Engineer: The target is a plasmid stabilization system protein from Pseudomonadota, with this sequence: MAKIGFSPKSRQDLLDIGDYIAKDNRANARRFVAKLMEQCQRIGNAPMGYVSRDDLAQGLRMAALERYVIFFRVIDNTVRIERVLHGARNLPAILERDGEDSAD

The starting design is a 75-residue minibinder: DLEDAVDEALDYAFEGDRRRFARAVQRLARLYVEAGGGDPYVAELVQEVIDDPDSVDDETLWNVLAAAAAYLRNQ

Backbone model:
């Protein structure tokens, strides 16, 4: 089992998802964001069992929950959650900008 | 209860109220331990939040929140 960490962008992604759902149902927003966080914890059980997306960024892996995709990296037995994004978005473009912003 | 504490912490996070968020996560951390939560991967972080929520970073607060949320779904 690996430690889980949430990047600043992934934390903002979760808040944005919550805000979007809360327009219709605030209780449902809380439940779904909690469900996403639980899925992030489950990644820590077997992170190497999730699909590699090196085509999008070096070392990137992904997991899905409903219409959302959780992107993460494994660093020294730690899972760093990089982004949580709706699958209909232009994911390559978003992740390309992340690489430029992070610099390292 | 623990479910209410998770909900409260999420509400403050959505509002962007960092100070109230940290204190809600502290309350959550205490309830997590009281309910029998004992995930060793977060035990040190839980104690740090209990001891001084205002001094811990956002990543620690979110890790504790996520551990509590996962614990609830395992009930």
């Amino acid at each position: 089992m690996a430690k889980i960490g949430f990047s600043p962008k992934s934390r903002q992604d979760l808040l944005d998802i919550g805000d979007y759902i809360a327009k219709d149902n605030r209780a449902n927003a809380r439940r779904f964001v909690a469900k996403l966080m639980e899925q992030c914890q489950r990644i820590g059980n077997a992170p190497m069992g999730y699909v590699s997306r090196d085509d999008l960024a070096q070392g990137l892996r992904m997991a899905a929950l409903e219409r959302y995709v959780i992107f993460f990296r494994v660093i020294d037995n730690t899972v760093r959650i990089e982004r949580v994004l709706h699958g209909a978005r232009n994911l390559p473009a978003i992740l390309e900008r992340d690489g430029e912003d992070s610099a390292d | 209860d623990l479910e209410d504490a998770v909900d409260e912490a999420l509400d403050y996070a959505f509002e962007g109220d960092r100070r109230r968020f940290a204190r809600a996560v502290q309350r959550l951390a205490r309830l997590y331990v009281e309910a029998g939560g004992g995930d060793p991967y977060v035990a040190e972080l839980v104690q740090e939040v209990i001891d001084d929520p205002d001094s811990v970073d956002d990543e620690t607060l979110w890790n504790v929140l996520a551990a509590a949320a996962a614990y609830l779904r395992n009930q």

How does it sit on the target?

Analyst: The structures are predictions, and every change in binding is computed from them rather than measured. The binder uses mainly helices 1 and 4. On helix 1, D7 forms a salt bridge with target R30, and D11 with target R26 and R30. Binder L10 lies against target R30 and M37, while F14 covers target L15, G18, R30 and V33.

On helix 4, W62 nestles among target R11, L14, L15 and M37, and N63 hydrogen-bonds to the backbone of target I4. Binder L65, A66 and A70 line a surface made of target F6, M37, E38 and Q41, and R73 pairs with target E38. In a binder loop, Y41 rests on target M1 and K3.

Engineer: What happens with A13L in helix 1 and Y41N in that loop?

Analyst: The variant ranks higher and becomes the reference, the design that further edits build on and are compared with. Binder A13 only grazes target L15, whereas the longer leucine packs against it. N41 keeps the contact with target K3 and trades packing on target M1 for a hydrogen bond to its backbone. Binder W62 also gains target F6. Both the hydrophobic contacts and the hydrogen bond could help, so neither edit gets sole credit.

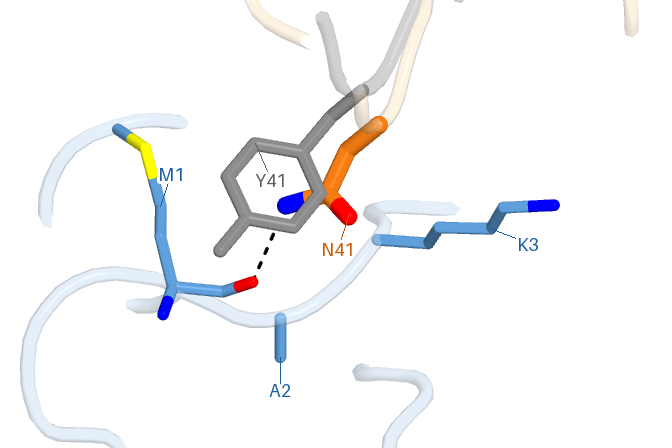
Y41N beside target M1, A2 and K3, with the old side chain gray, the new one orange and target residues blue. Dashes in these pictures mark polar contacts in a single prediction; the discussion ignores those that don't recur across predictions.

Engineer: And E15D, in helix 1?

Analyst: The modelled interaction gets stronger, and the edit stays. Either acid forms a salt bridge with target R26, but with aspartate, binder D11 adds a backbone hydrogen bond to that arginine and binder F14 packs against it. The shorter side chain may hold it closer to the helix.

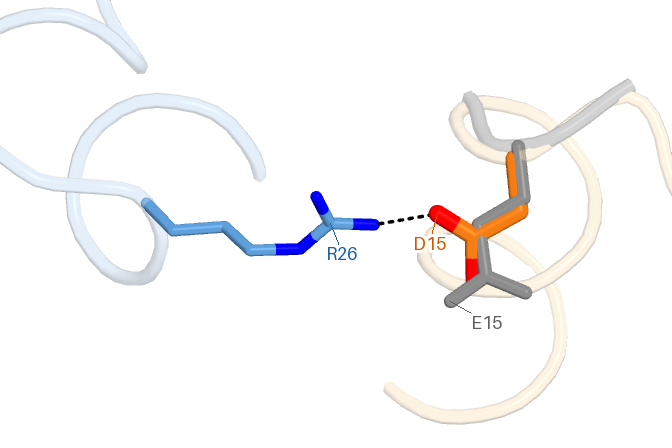
E15D with target R26.

Engineer: What does A67V do in helix 4?

Analyst: It ranks about level with the reference, so alanine remains. Both side chains merely brush target Q41, suggesting that the extra bulk finds little to cover. Binder R73 loses its packing against target E38 at no evident cost.

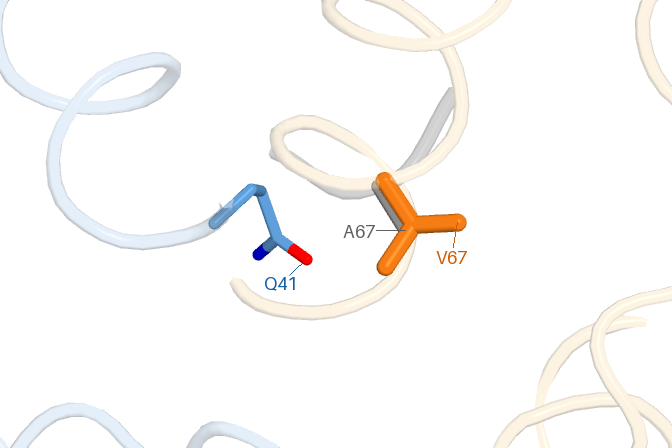
A67V with target Q41.

Engineer: How about A69V, on the same helix?

Analyst: This one ranks higher and is carried forward. Alanine has no consistent target contact, while valine reaches target A34. It probably fills a small hydrophobic gap, enough to outweigh the loss of the hydrogen bond from binder N63 to the backbone of target I4.

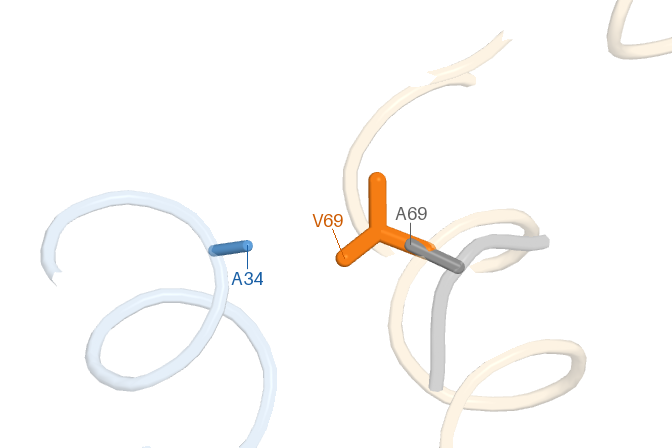
A69V beside target A34.

Engineer: With V69 in place, what does A67V do?

Analyst: Again the ranking hardly moves, and the edit is left out. Valine still only skims target Q41, as alanine does. The same substitution helps at position 69, so its value seems to depend on where the side chain points.

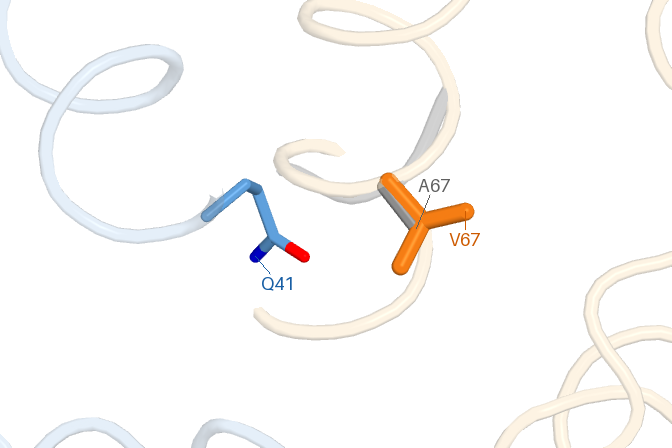
A67V next to target Q41.

Engineer: What about V6I in helix 1 with A66S in helix 4?

Analyst: The modelled interaction is essentially unchanged, and neither is kept. Binder position 6 makes no lasting target contact with either side chain. S66 preserves alanine's packing against target F6 and M37, and turns the contact with target Q41 into a hydrogen bond. That bond may only repay the cost of taking a hydroxyl out of water.

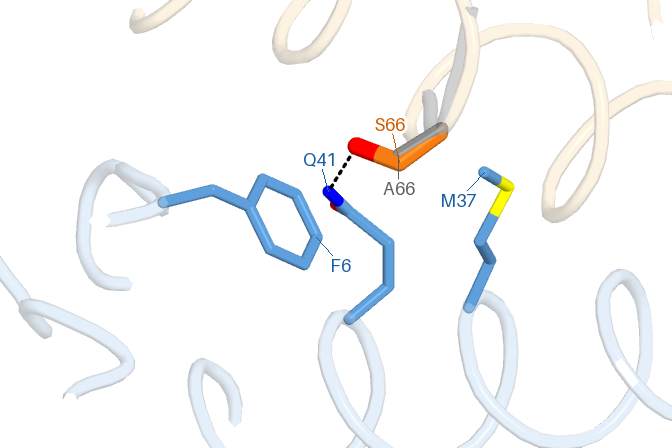
A66S among target F6, M37 and Q41.

Engineer: And F14S in helix 1 with D58A in helix 4?

Analyst: That variant ranks far lower and is dropped. In the reference, binder F14 spreads over target G18, R26, A29, R30 and V33, while D58 hardly reaches target R11. The variant cannot be placed reliably on the target, so its contacts are unknown. Replacing a large hydrophobic ring with a small polar group is the likelier cause, though the edits are not separated.

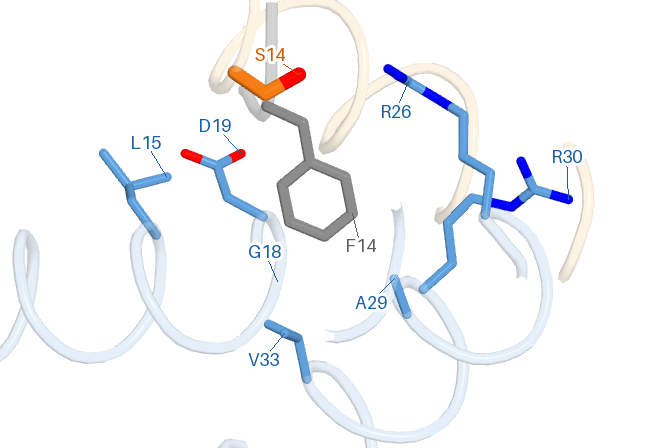
F14S, overlaid on the earlier design's pose, with target L15, G18, D19, R26, A29, R30 and V33.

Engineer: What comes of L45E, in helix 3?

Analyst: No real change in rank, so the reference stands. Leucine has no stable target partner, and glutamate forms a salt bridge with target K3. The charges match, but water competes for such pairs, which may explain why the new contact adds so little.

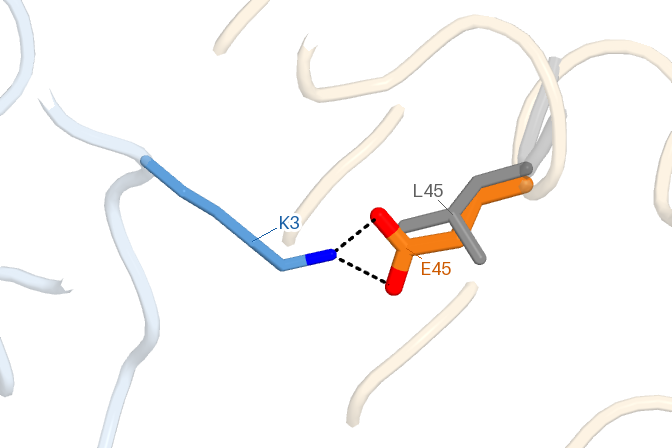
L45E with target K3.

Engineer: Suppose A66S and A67V come together.

Analyst: They rank about the same as the reference and are set aside. S66 again hydrogen-bonds to target Q41 while staying against target F6 and M37, and V67 remains at the fringe of Q41. Binder N63 regains its bond to the backbone of target I4, but binder N41 slips off target K3. These small shifts may cancel.

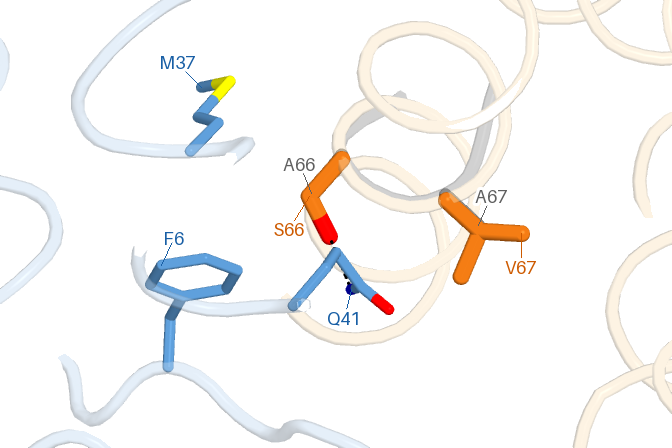
A66S and A67V with target F6, M37 and Q41.

Engineer: How do E59F and A66K fare, both in helix 4?

Analyst: The modelled interaction gets much weaker, and both are discarded. Beforehand, binder E59 has only a glancing contact with target R11, and A66 fits against target F6, M37 and Q41. Afterward there is no dependable arrangement of the complex. A long, charged lysine plausibly cannot fit where a methyl group sits, although E59F may contribute.

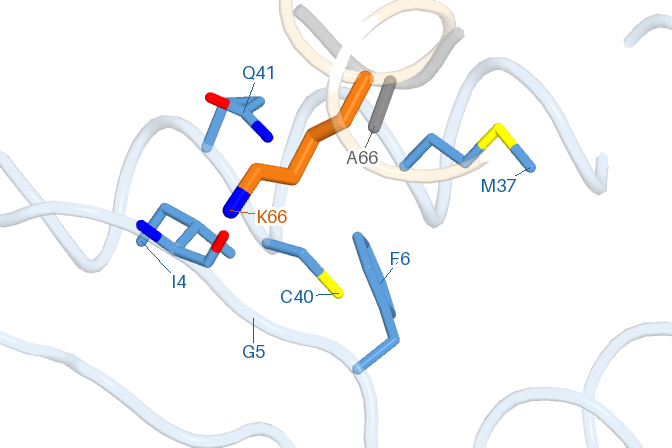
A66K, overlaid on the earlier design's pose, with target I4, G5, F6, M37, C40 and Q41.

Engineer: What about F14V in helix 1 with W62Y in helix 4?

Analyst: It ranks far below the reference, which keeps F14 and W62. Of the patch under phenylalanine, valine retains only target G18. Tyrosine holds on to target F6, R11, L14 and M37 and hydrogen-bonds to the R11 backbone, but loses tryptophan's contact with target L15. Binder D11 also loses its backbone bond to target R26. Gains elsewhere, including binder L10 against target V33 and D58 against target R11, do not compensate. Poorer hydrophobic coverage is a reasonable guess, with either edit potentially responsible.

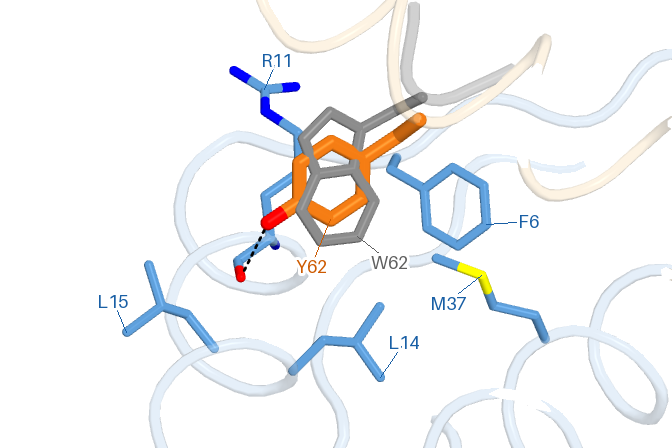
W62Y among target F6, R11, L14, L15 and M37.

Engineer: And D39S, in a loop?

Analyst: The ranking holds steady, and D39 stays. Aspartate just grazes target M1, and serine has no persistent contact. Binder N41 loses its hold on target M1 and K3, while N63 recovers its bond to the backbone of target I4. Contacts near the target's N-terminus appear somewhat interchangeable.

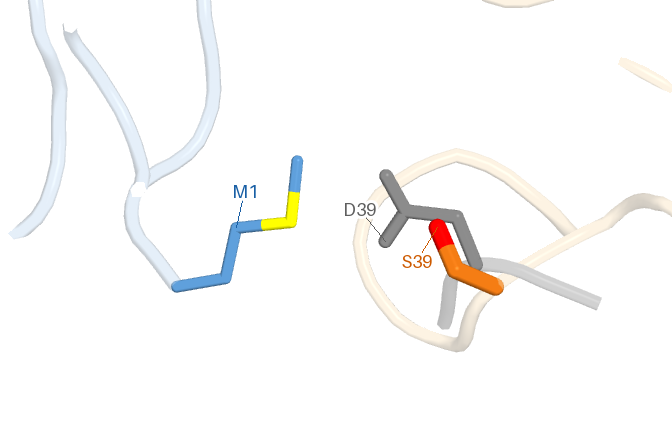
D39S near target M1.

Engineer: What happens when L45E is paired with L72H in helix 4?

Analyst: The modelled interaction gets stronger, and both edits enter the reference. E45 again makes the salt bridge with target K3 that leucine cannot. Binder position 72 has no regular target contact as leucine or histidine. Since L45E alone makes no clear difference, L72H or the combination seems to matter, but the contacts do not explain how.

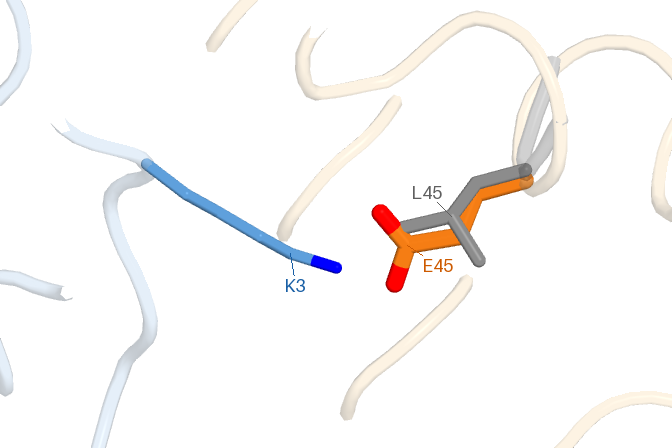
L45E beside target K3.

Engineer: What does A67S do, in helix 4?

Analyst: It leaves the rank much as it is and is not adopted. Serine, like alanine and valine, scarcely meets target Q41. This position looks too peripheral for such modest changes in size or polarity to count.

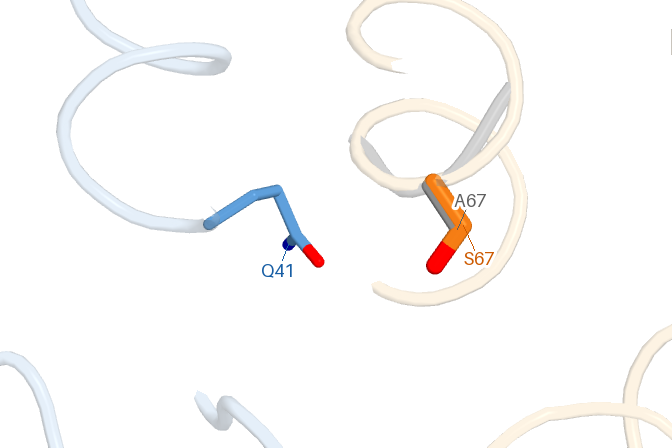
A67S with target Q41.

Engineer: How about E45D in helix 3 with L65I in helix 4?

Analyst: The variant roughly ties with the reference, so E45 and L65 remain. The shorter acid still pairs with target K3. Isoleucine, which branches closer to the backbone, only brushes target M37 where leucine packs against it. In this combination the looser contact seems tolerable.

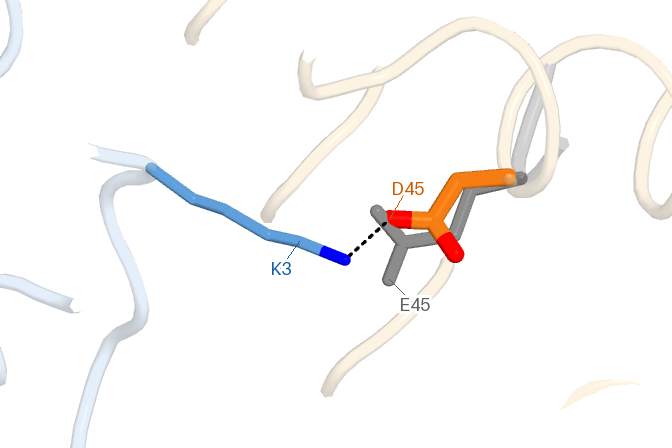
E45D with target K3.

Engineer: And A66W on its own?

Analyst: The rank falls sharply, and the edit is rejected. Tryptophan contacts target F6 and M37 just as alanine does, but polar links break elsewhere: binder D11 loses its backbone bond to target R26, N41 its bond to target M1, and E45 its salt bridge with target K3. Binder L10 and E59 pick up target V33 and R11, respectively. Such scattered changes suggest that the bulky ring shifts the whole binder. A tight space would also fit the results for the serine and lysine variants.

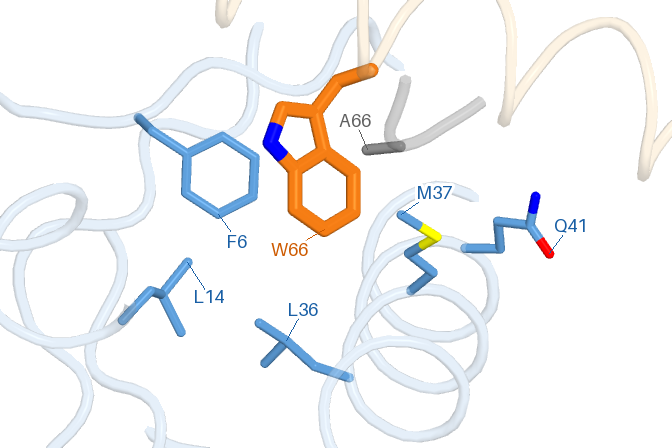
A66W among target F6, L14, L36, M37 and Q41.

Engineer: What about L13R in helix 1 together with E45D?

Analyst: The modelled interaction becomes far weaker, so neither carries forward. R13 still lies against target L15, and D45 still pairs with target K3, but binder W62 loses target F6 and A66 loses target M37. Because E45D is tolerated alongside L65I, suspicion falls on arginine, whose charge may unsettle this hydrophobic patch. No variant isolates it, however.

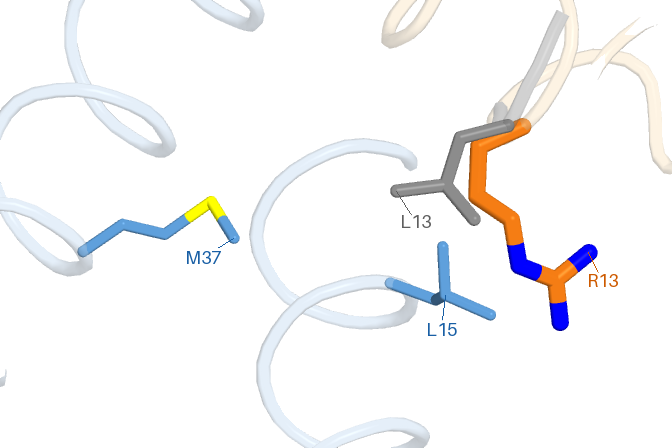
L13R with target L15 and M37.

Engineer: How does F14L fare in helix 1?

Analyst: It ranks about even, and the reference keeps phenylalanine. Leucine retains target G18 but gives up target A29, R30 and V33, so the contacts do not account for the result. A fairly large hydrophobic side chain may be enough here. Valine also retains only G18, which cautions against blaming the drop with F14V and W62Y on those lost contacts alone.

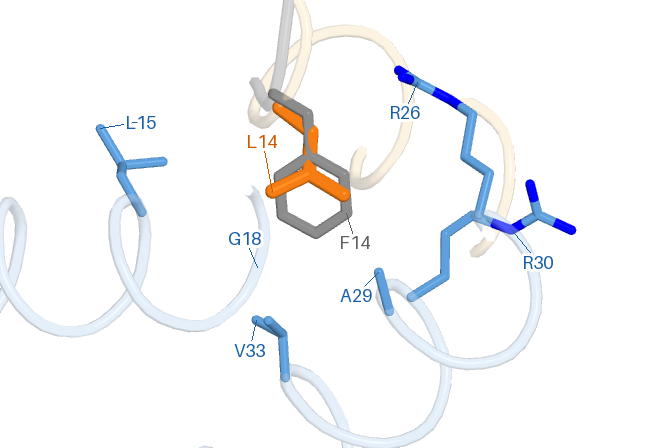
F14L with target L15, G18, R26, A29, R30 and V33.

Engineer: And A70I, in helix 4?

Analyst: It ranks lower, and alanine stays. A70 sits against target E38 and Q41, whereas isoleucine meets target M37 and Q41. Binder L65 loses target M37 and R73 loses target K35, although helix 1 gains packing against target V33 and R26. The larger, branched side chain probably disturbs how helix 4 lies.

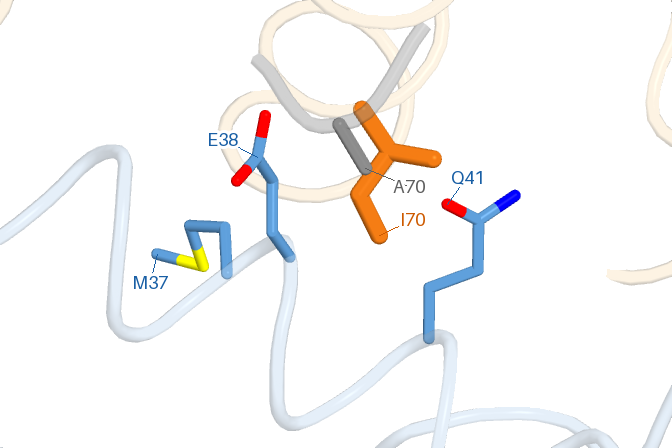
A70I beside target M37, E38 and Q41.

Engineer: Which design comes out best overall?

Analyst: The one carrying A13L, E15D, Y41N, L45E, A69V and L72H. It ranks far higher than the start, and its interface is predicted with confidence. Its sequence is: DLEDAVDEALDYLFDGDRRRFARAVQRLARLYVEAGGGDPNVAEEVQEVIDDPDSVDDETLWNVLAAAVAYHRNQ

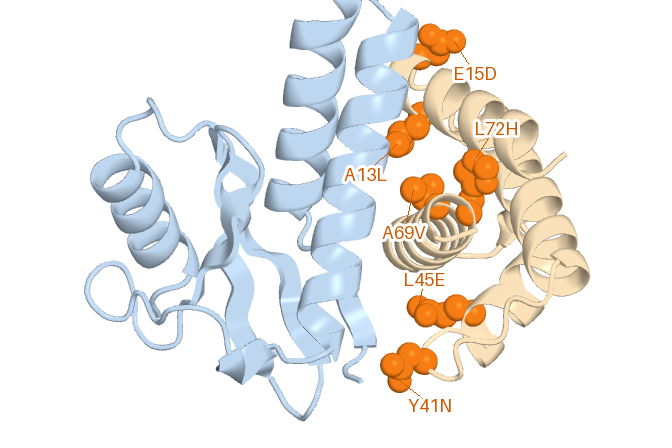
The whole final complex, with the target pale blue, the binder pale orange and side chains that differ from the start as orange spheres.

Engineer: So what does this target want from a binder?

Analyst: The predictions favor a hydrophobic center built from helices 1 and 4. Binder L10, L13, F14 and W62 cover the surface around target L15, G18 and M37, with leucine an acceptable alternative at position 14. Along helix 4, size needs to match the space: alanine or serine at 66, valine at 69 to reach target A34, and alanine at 70.

Around that center, they favor complementary polar groups. Binder D7, D11 and D15 face the patch formed by target R26 and R30, with aspartate preferred to glutamate at 15, and binder R73 pairs with target E38. Binder N41 and E45 engage target M1 and K3, though neither shows a benefit in isolation.

They argue against bulk at binder positions 66 and 70. Less certainly, because the edits come in pairs, they disfavor a positive charge at 13 or 66, serine at 14, and shrinking F14 and W62 together. An extra salt bridge or hydrogen bond does not by itself ensure a stronger modelled interaction.